# Minibinder substitutions against a Dyadobacter DUF6934 protein

The binder covered a stretch of β-strands, with neighbouring loops and helix edges, on a DUF6934 family protein from Dyadobacter sp. This surface mixed hydrophobic patches with acidic and basic side chains. All structures and binding effects described here were computed, not measured.

Target sequence: MSVKKYDTDQVNPDQYKGADFYDHYNIFASDKFISTGKSGIFELHIVIFQKKGSRRRNLYELGFGKWNPDTKEIDDLFETKNGDVGEILATVAVKALEFLQNHPSAAIYAVGSTETRTRLYQRQIAKNLDIIPGSLRIQGVSVKNNLGWSDFEKGINYDEFLLTAK

Starting design, an 86-residue minibinder: LKHRFEYKLKLLKELLPNIKKLIKIVKFGDKKERRKAYNQLKNLIDSLDDSVFILFGDDDDIEKFLRNLKRFVKDLKRDFFGDDDD

Predicted starting complex, target first:
């Protein structure tokens, strides 16, 4: 079963010059898409990045949110309210998978900006677990359950996620 | 992107009491509880490497703290279970 997603366009990382995260991180992938719906039209950005000077060259972070061109920030608390959480997360997942296909030894770390957004991530992963490509490994951490990295299982509320190629 | 950092920091703060509780069980629990608690503790500490690195990068003081914590956990294993490699 196909999961609906948005089409993305690549963003030149130099667009982020002046942003706080640009000063501290190297950007390895940056993409944008437009969410359109009842609540409005919003430009969302997806970035895969790594802290400058990192000795752990295979560990990357993933973040996404609403682009604010005035402040040059990606707002990771923003909700479109266009009824498109599934499509947004599928779009993010596709970009993560593409990165891992081009960087087979990479690990992508992801965490929500709030507990609520983290539960949305967990629910979408659980809902689609059966159709996730066998080439993708998803692990989670559950602080509540005293679980470090372990393979994702339905019914466990994870707080942090790690994506790798199998 | 700044809110994910704040949330990661909150998660780390919530984890510290859990680590402290597990250490007490390793030291004072019964035989089954001690081994299970140690396995959970080691698994959590290994995951903490990634979280701490992502939050703070290559900060020397933070890396020293994490090394000391790992040594403490290794000493707990030796003191209560013997000198087996994992």
């Amino acid at each position: 079963m196909s999961v609906k997603k948005y089409d993305t366009d690549q963003v030149n990382p130099d667009q982020y010059k002046g942003a706080d995260f640009y000063d501290h991180y190297n950007i390895f992938a940056s993409d944008k898409f437009i969410s359109t719906g009842k609540s409005g039209i919003f430009e969302l950005h997806i970035v895969i990045f790594q802290k400058k000077g990192s000795r752990r060259r295979n560990l990357y972070e993933l973040g996404f949110g609403k682009w604010n061109p005035d402040t040059k920030e990606i707002d990771d608390l923003f909700e479109t309210k266009n009824g498109d959480v599934g499509e947004i997360l599928a779009t993010v997942a596709v970009k993560a998978l593409e990165f891992l296909q081009n960087h087979p030894s990479a690990a992508i770390y992801a965490v929500g900006s709030t507990e609520t957004r983290t539960r949305l991530y967990q629910r979408q992963i659980a809902k689609n677990l059966d159709i996730i490509p066998g080439s993708l490994r998803i692990q989670g951490v559950s602080v509540k359950n005293n679980l470090g990295w372990s393979d994702f299982e339905k019914g466990i509320n994870y707080d942090e996620f790690l994506l790798t190629a199998k | 992107l700044k809110h994910r950092f704040e949330y990661k920091l909150k998660l780390l703060k919530e984890l510290l009491p859990n680590i402290k509780k597990l250490i007490k069980i390793v030291k004072f629990g019964d035989k089954k509880e001690r081994r299970k608690a140690y396995n959970q503790l080691k698994n959590l500490i290994d995951s903490l490497d990634d979280s701490v690195f992502i939050l703070f990068g290559d900060d020397d003081d933070i890396e020293k703290f994490l090394r000391n914590l790992k040594r403490f956990v290794k000493d707990l294993k030796r003191d209560f279970f013997g000198d087996d490699d994992d």

Each mutant was made from, and compared with, the best design so far, called the working design.

## 1. Y7P/L11V

In the binder's first helix, Tyr7 lay against target Val111, Ser113, Thr114 and Glu115, and Leu11 against target Asp159 and Glu160. The predicted effect was strongly unfavorable for binding. No reliable bound arrangement emerged. Proline may have distorted the helix, although valine is also a poorer helix former than leucine.

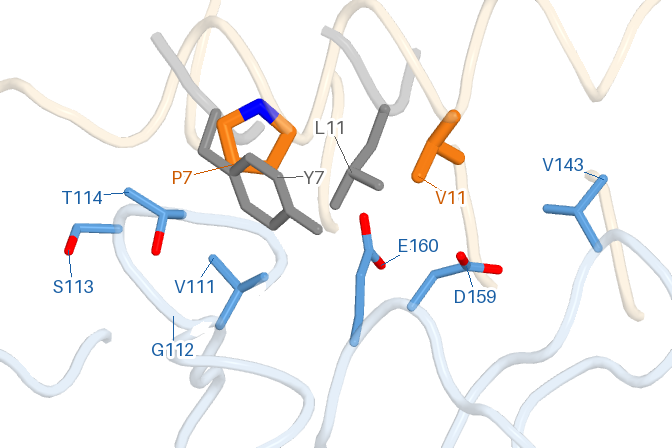
Y7P/L11V near target Val111, Thr114, Asp159 and Glu160, with old side chains gray, new ones orange and target residues blue. The close-ups each come from a single predicted structure, whose polar contacts are dashed; only those that persist from model to model count as bonds in the text.

## 2. Y7K/E14Q

Binder Tyr7 covered the target's 111–115 segment, while binder Glu14 only grazed target Val143. The predicted verdict was reduced binding. Lys7 traded the ring's packing for a hydrogen bond to target Thr118, and Gln14 remained peripheral. One polar contact probably could not replace a broad aromatic face.

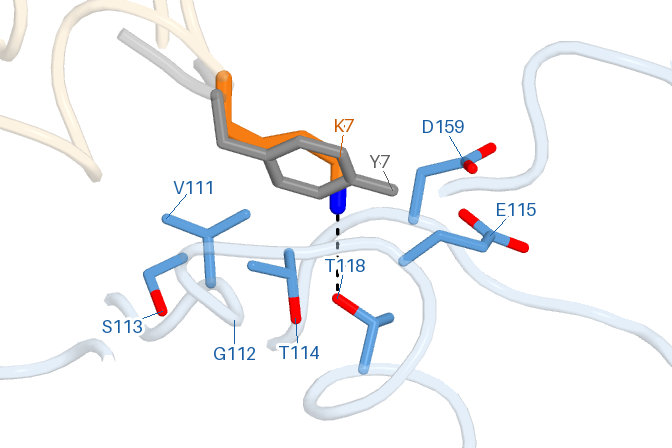
Y7K beside target Ser113, Thr114, Glu115 and Thr118.

## 3. F53D/I54W

In the binder's second helix, Phe53 rested on target Ser54, Arg56 and Leu59, and Ile54 on target Leu59, Glu61 and Tyr109. Placed in the working design, the pair shifted predicted binding very unfavorably. Asp53 bonded to target Ser54 and Arg55 but left Leu59, while Trp54 lost Glu61. Lost hydrophobic cover or an oversized tryptophan may have outweighed the new salt bridge.

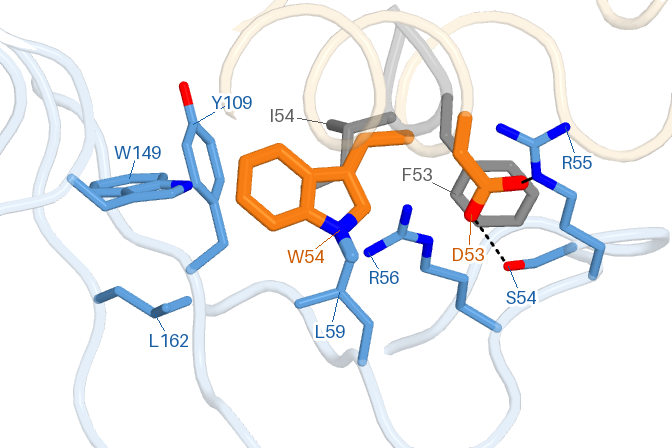
F53D/I54W near target Arg55, Arg56, Leu59 and Tyr109.

## 4. R4D/Y7W/E14P/I54V

Binder Arg4 touched target Phe49, paired with Glu61 and made a backbone hydrogen bond to Asp76. Binder Tyr7, Glu14 and Ile54 met target Val111, Val143 and Leu59, respectively. The substitutions greatly weakened predicted binding. The complex could not be placed with confidence. A mid-helix proline and an aspartate near acidic target residues were both plausible causes.

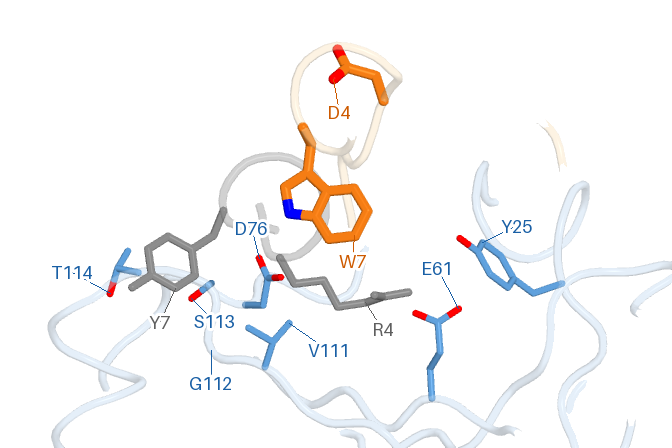
R4D and Y7W, laid onto the earlier design's pose, near target Glu61, Asp76 and Val111.

## 5. L1M/R4L

Binder Leu1 sat among target Phe21, Phe49, Gly63 and Ile74, sharing a backbone hydrogen bond with Ile74, and binder Arg4 paired with target Glu61. This mutant was predicted to be a roughly equivalent binder and was not kept. Met1 preserved the pocket contacts and added target Val47, while Leu4 packed on target Val111 and Ser113. Extra packing may have offset the lost salt bridge.

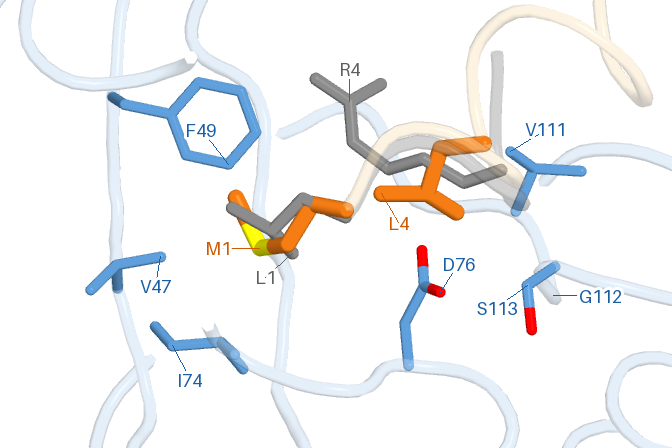
L1M/R4L near target Val47, Phe49, Ile74 and Val111.

## 6. N43G/E63Q

Binder Asn43 hydrogen-bonded to the backbone of target Gly148, and Glu63, in the binder's third helix, paired with target Arg55. The computed effect was favorable for binding, and this mutant became the working design. Gly43 only brushed target Gly148, and Gln63 had no lasting partner. The contacts did not explain the gain.

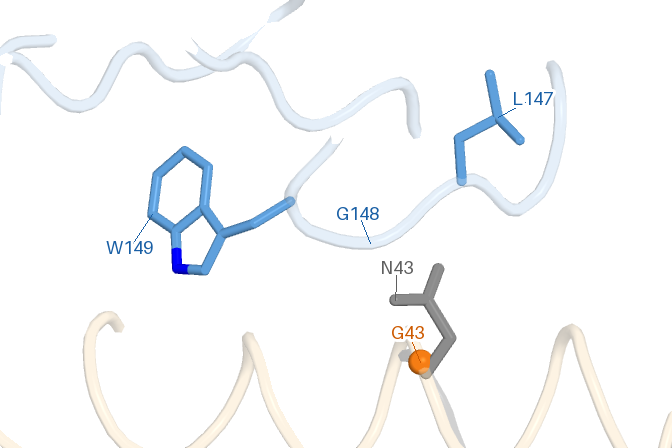
N43G beside target Leu147, Gly148 and Trp149.

## 7. Y7H/L15I/L44E/F53S

Binder Tyr7 covered the target's 111–115 segment, and binder Leu15 grazed target Val143. Binder Leu44 lay on target Asn146 and Leu147, and Phe53 on target Ser54, Arg56 and Leu59. The predicted verdict was sharply reduced binding. Ile15 packed on target Val143, and His7 and Ser53 formed hydrogen bonds, but packing on target Val111, Leu147 and Leu59 shrank. Replacing three large, mostly nonpolar side chains with polar ones likely cost too much buried surface.

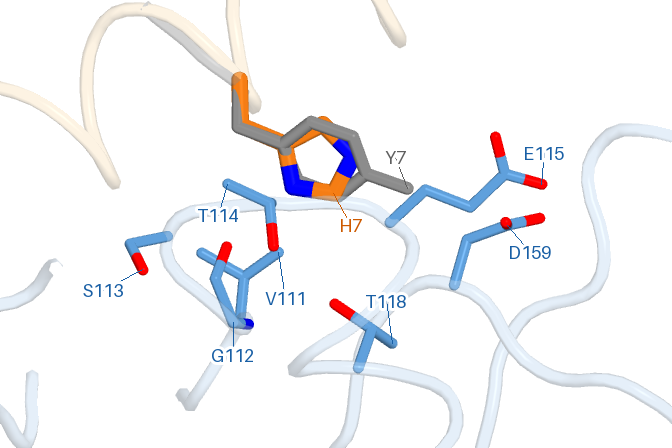
Y7H near target Gly112, Ser113 and Thr114.

## 8. R4V/Y7D/N18A/D49E

Binder Arg4 paired with target Glu61, and binder Tyr7 covered the target's 111–115 segment. Binder Asn18 hydrogen-bonded to target Val143 and Asn146, while binder Asp49 skimmed target Arg56. Together the substitutions shifted modelled binding unfavorably. Val4 reached only target Ser113, Asp7 bonded only to the target Thr114 backbone, and Ala18 and Glu49 made little contact. Binder Glu14 also approached the like-charged target Asp159. A thinner contact along the first helix was the likely cause.

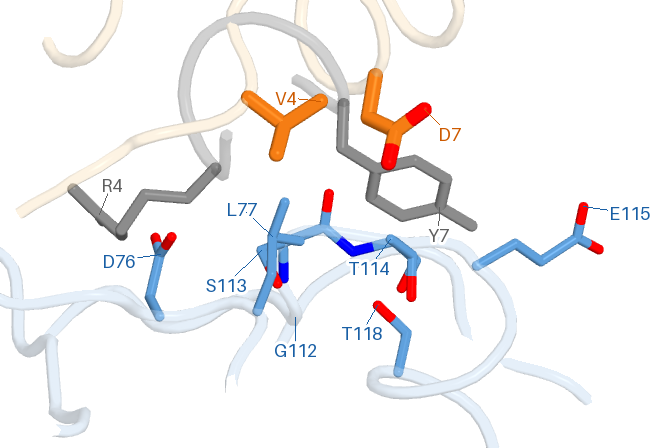
R4V/Y7D near target Asp76, Ser113 and Thr114.

## 9. K8I/F53W

Binder Lys8 paired with target Glu61 while lying across Tyr109 and Val111. Binder Phe53 rested on target Ser54, Arg56 and Leu59. The pair improved predicted binding and was carried forward. Ile8 kept the packing without the salt bridge, and Trp53 lay against target Arg55 and Arg56. Isoleucine may have suited the hydrophobic patch better, and an indole can stack well with arginine, but neither substitution was tested alone.

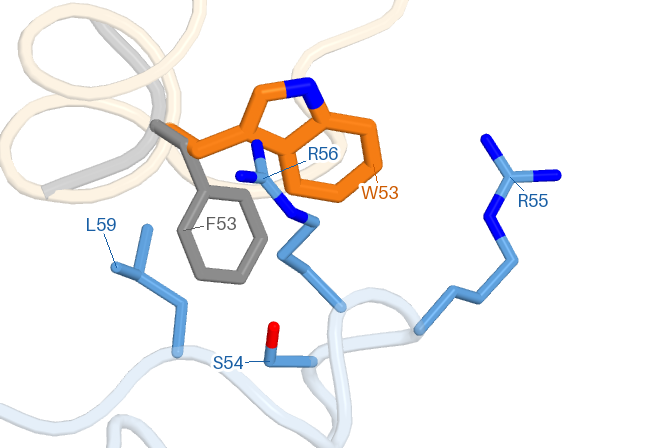
F53W beside target Ser54, Arg55, Arg56 and Leu59.

## 10. D50E/W53R

Binder Asp50 paired with target Arg56, hydrogen-bonded to Trp149 and touched Leu59. Binder Trp53 leaned on target Arg55 and Arg56. This mutant was predicted to be a severely impaired binder. Both new side chains made only glancing contact. The longer glutamate probably missed the geometry that aspartate satisfied, and Arg53 brought positive charge to an already basic loop.

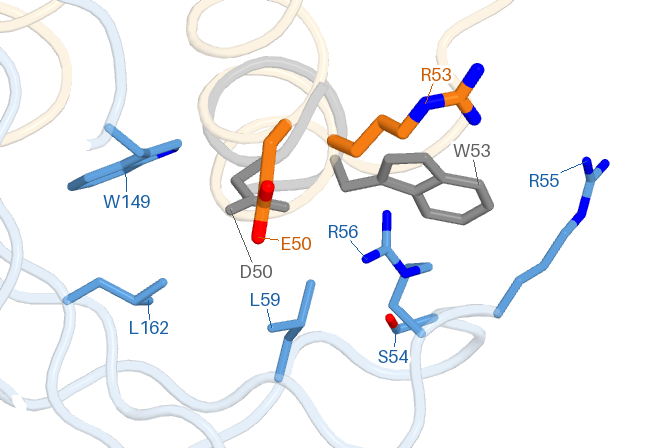
D50E/W53R near target Arg55, Arg56, Leu59 and Trp149.

## 11. H3L/S47H

Binder His3 touched target Asp76 and Leu77, and binder Ser47 sat against target Gly148 and Trp149. The modelled effect was highly unfavorable for binding. Leu3 kept only target Leu77, while His47 reached target Val141 and hydrogen-bonded to Glu160. Binder Leu1 lost part of its pocket and its backbone bond, so the bulkier histidine or the change at position 3 may have displaced the binder.

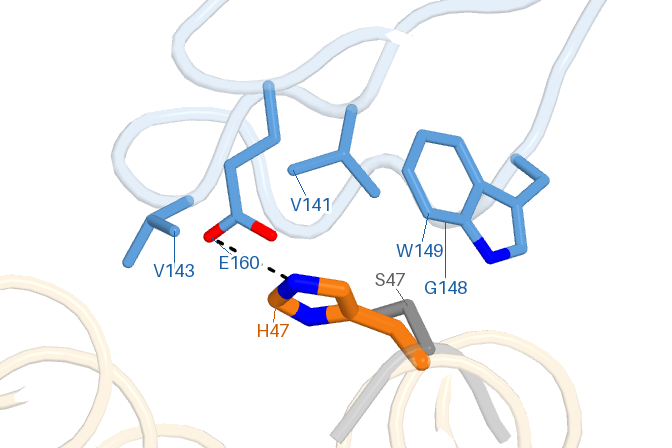
S47H near target Val141, Trp149 and Glu160.

## 12. R4W/G43L

Binder Arg4 now contacted target Tyr25, Phe49, Glu61, Asp76 and Ser113, whereas binder Gly43 lightly touched target Gly148 and Trp149. The computed verdict was greatly reduced binding. No dependable pose was found. Both substitutions added bulk close to the target, so crowding was plausible at either site.

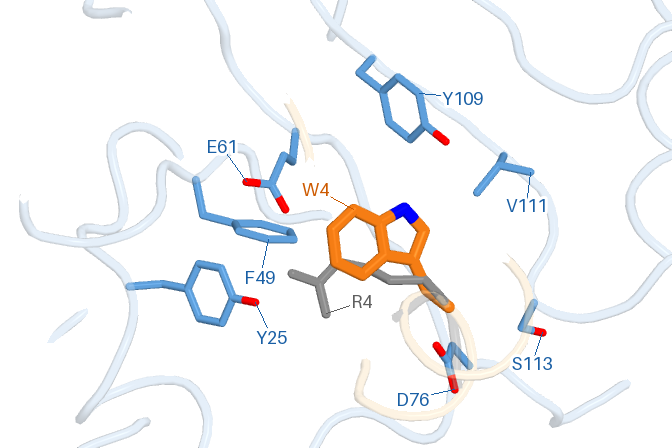
R4W near target Tyr25, Phe49, Glu61 and Asp76.

## 13. E14R/S47A/S51A/F56Y

Binder Glu14 grazed target Val143, binder Ser47 touched target Gly148 and Trp149, and binder Ser51 touched target Tyr109. Binder Phe56 had no stable partner. The set shifted predicted binding favorably and became the working design. Arg14 packed on target Val143 and paired with Asp159, and Ala47 settled on target Val141. Ala51 made no steady contact, and Tyr56 skimmed target Lys51. Binder Tyr7 gained hydrogen bonds to target Thr118 and the Asp159 backbone. Better charge matching and helix-favoring alanines may both have helped.

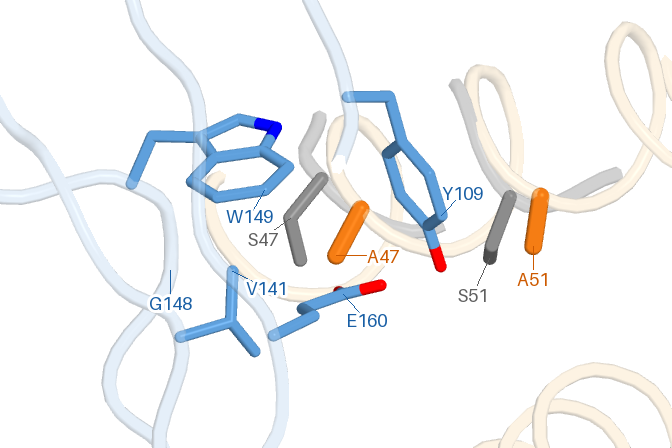
S47A/S51A near target Tyr109, Val141, Trp149 and Glu160.

## 14. L1I/N18A

Binder Leu1 occupied the pocket by target Phe21 and Phe49, and binder Asn18 hydrogen-bonded to target Val143 and Asn146. The pair had essentially no effect on predicted binding and was not adopted. Ile1 retained the pocket contacts and added target Val47, while Ala18 lost both hydrogen bonds. Those bonds were either of little value or offset by gains near the N-terminus.

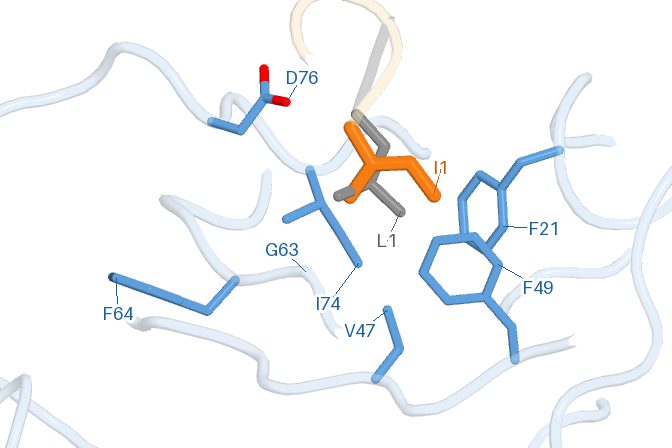
L1I among target Phe21, Val47, Phe49 and Ile74.

## 15. R4Y/I8Q

Binder Arg4 held its polar network around target Tyr25 and Glu61, and binder Ile8 covered target Tyr109 and Val111. The prediction was an impaired binder. Both new residues hydrogen-bonded to target Glu61, but the salt bridge was gone, Gln8 left target Val111, and binder Tyr7 lost its hydrogen bonds. A polar side chain probably suited position 8 less well, although Tyr4 may have shared the blame.

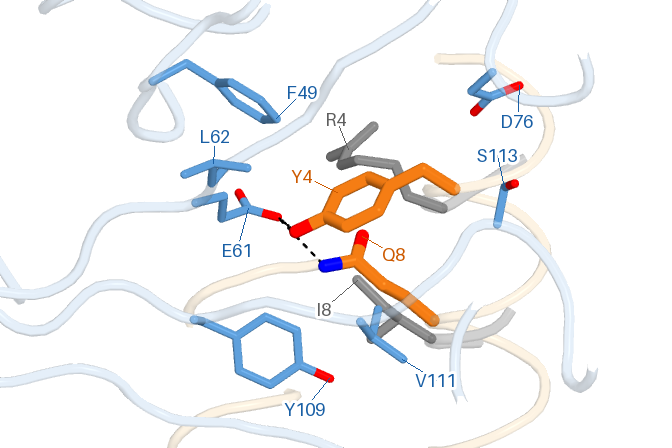
R4Y/I8Q near target Phe49, Glu61, Tyr109 and Val111.

## 16. L1V/I8K

Binder Leu1 filled its pocket and bonded to the target Ile74 backbone, while binder Ile8 lay on target Tyr109 and Val111. The predicted effect was strongly unfavorable for binding. Lys8 regained its salt bridge with target Glu61, but Val1 lost target Gly63 and Ile74, including the backbone bond. Valine was probably too short for the pocket, and restoring lysine may have added to the loss.

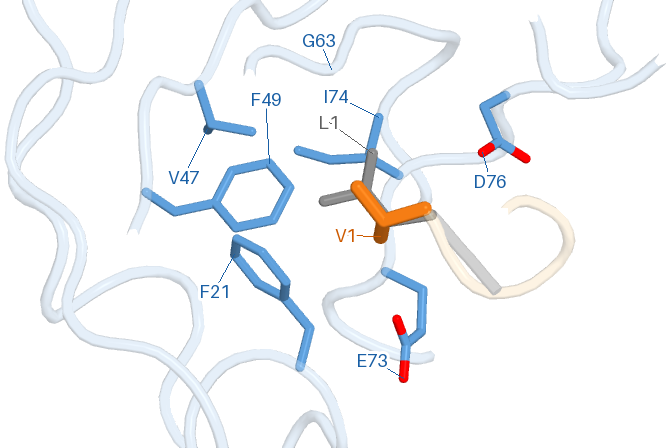
L1V near target Phe21, Phe49, Ile74 and Asp76.

## The final design

The best design was mutant 13, which carried K8I/E14R/N43G/S47A/S51A/F53W/F56Y/E63Q relative to the start. It was predicted to bind far better than the starting design, with a confidently modelled interface.

Final sequence: LKHRFEYILKLLKRLLPNIKKLIKIVKFGDKKERRKAYNQLKGLIDALDDAVWILYGDDDDIQKFLRNLKRFVKDLKRDFFGDDDD

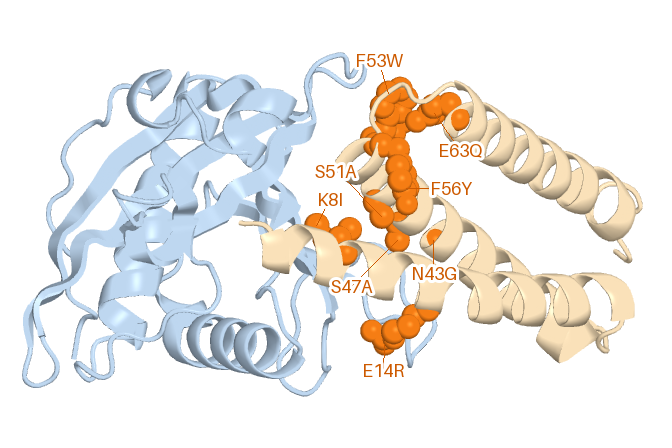
The whole final complex, with the target pale blue, the binder pale orange and side chains that differ from the start as orange spheres.

## What the target wants from a binder

Because substitutions always came in groups, these preferences are inferences. Along the binder's first helix and N-terminus, the predictions favored leucine, isoleucine or methionine at position 1, in the pocket by target Phe21 and Phe49. They also favored tyrosine at 7 over the target's 111–115 segment, isoleucine at 8 on target Tyr109 and Val111, and arginine at 14 facing target Asp159. Arginine at 4 served target Glu61 well, although leucine was tolerated alongside Met1.

On the second helix, the predictions favored small residues at 43 and 47, aspartate at 50 between target Arg56 and Trp149, and an aromatic ring at 53 against the target's basic loop. Leu44 and Ile54 supplied further packing.

The changes to avoid were proline in the first helix, valine at 1, bulk at 43 or 47, and polar replacements at 7, 8 or 53. New hydrogen bonds and salt bridges generally did not make up for lost packing in the predictions.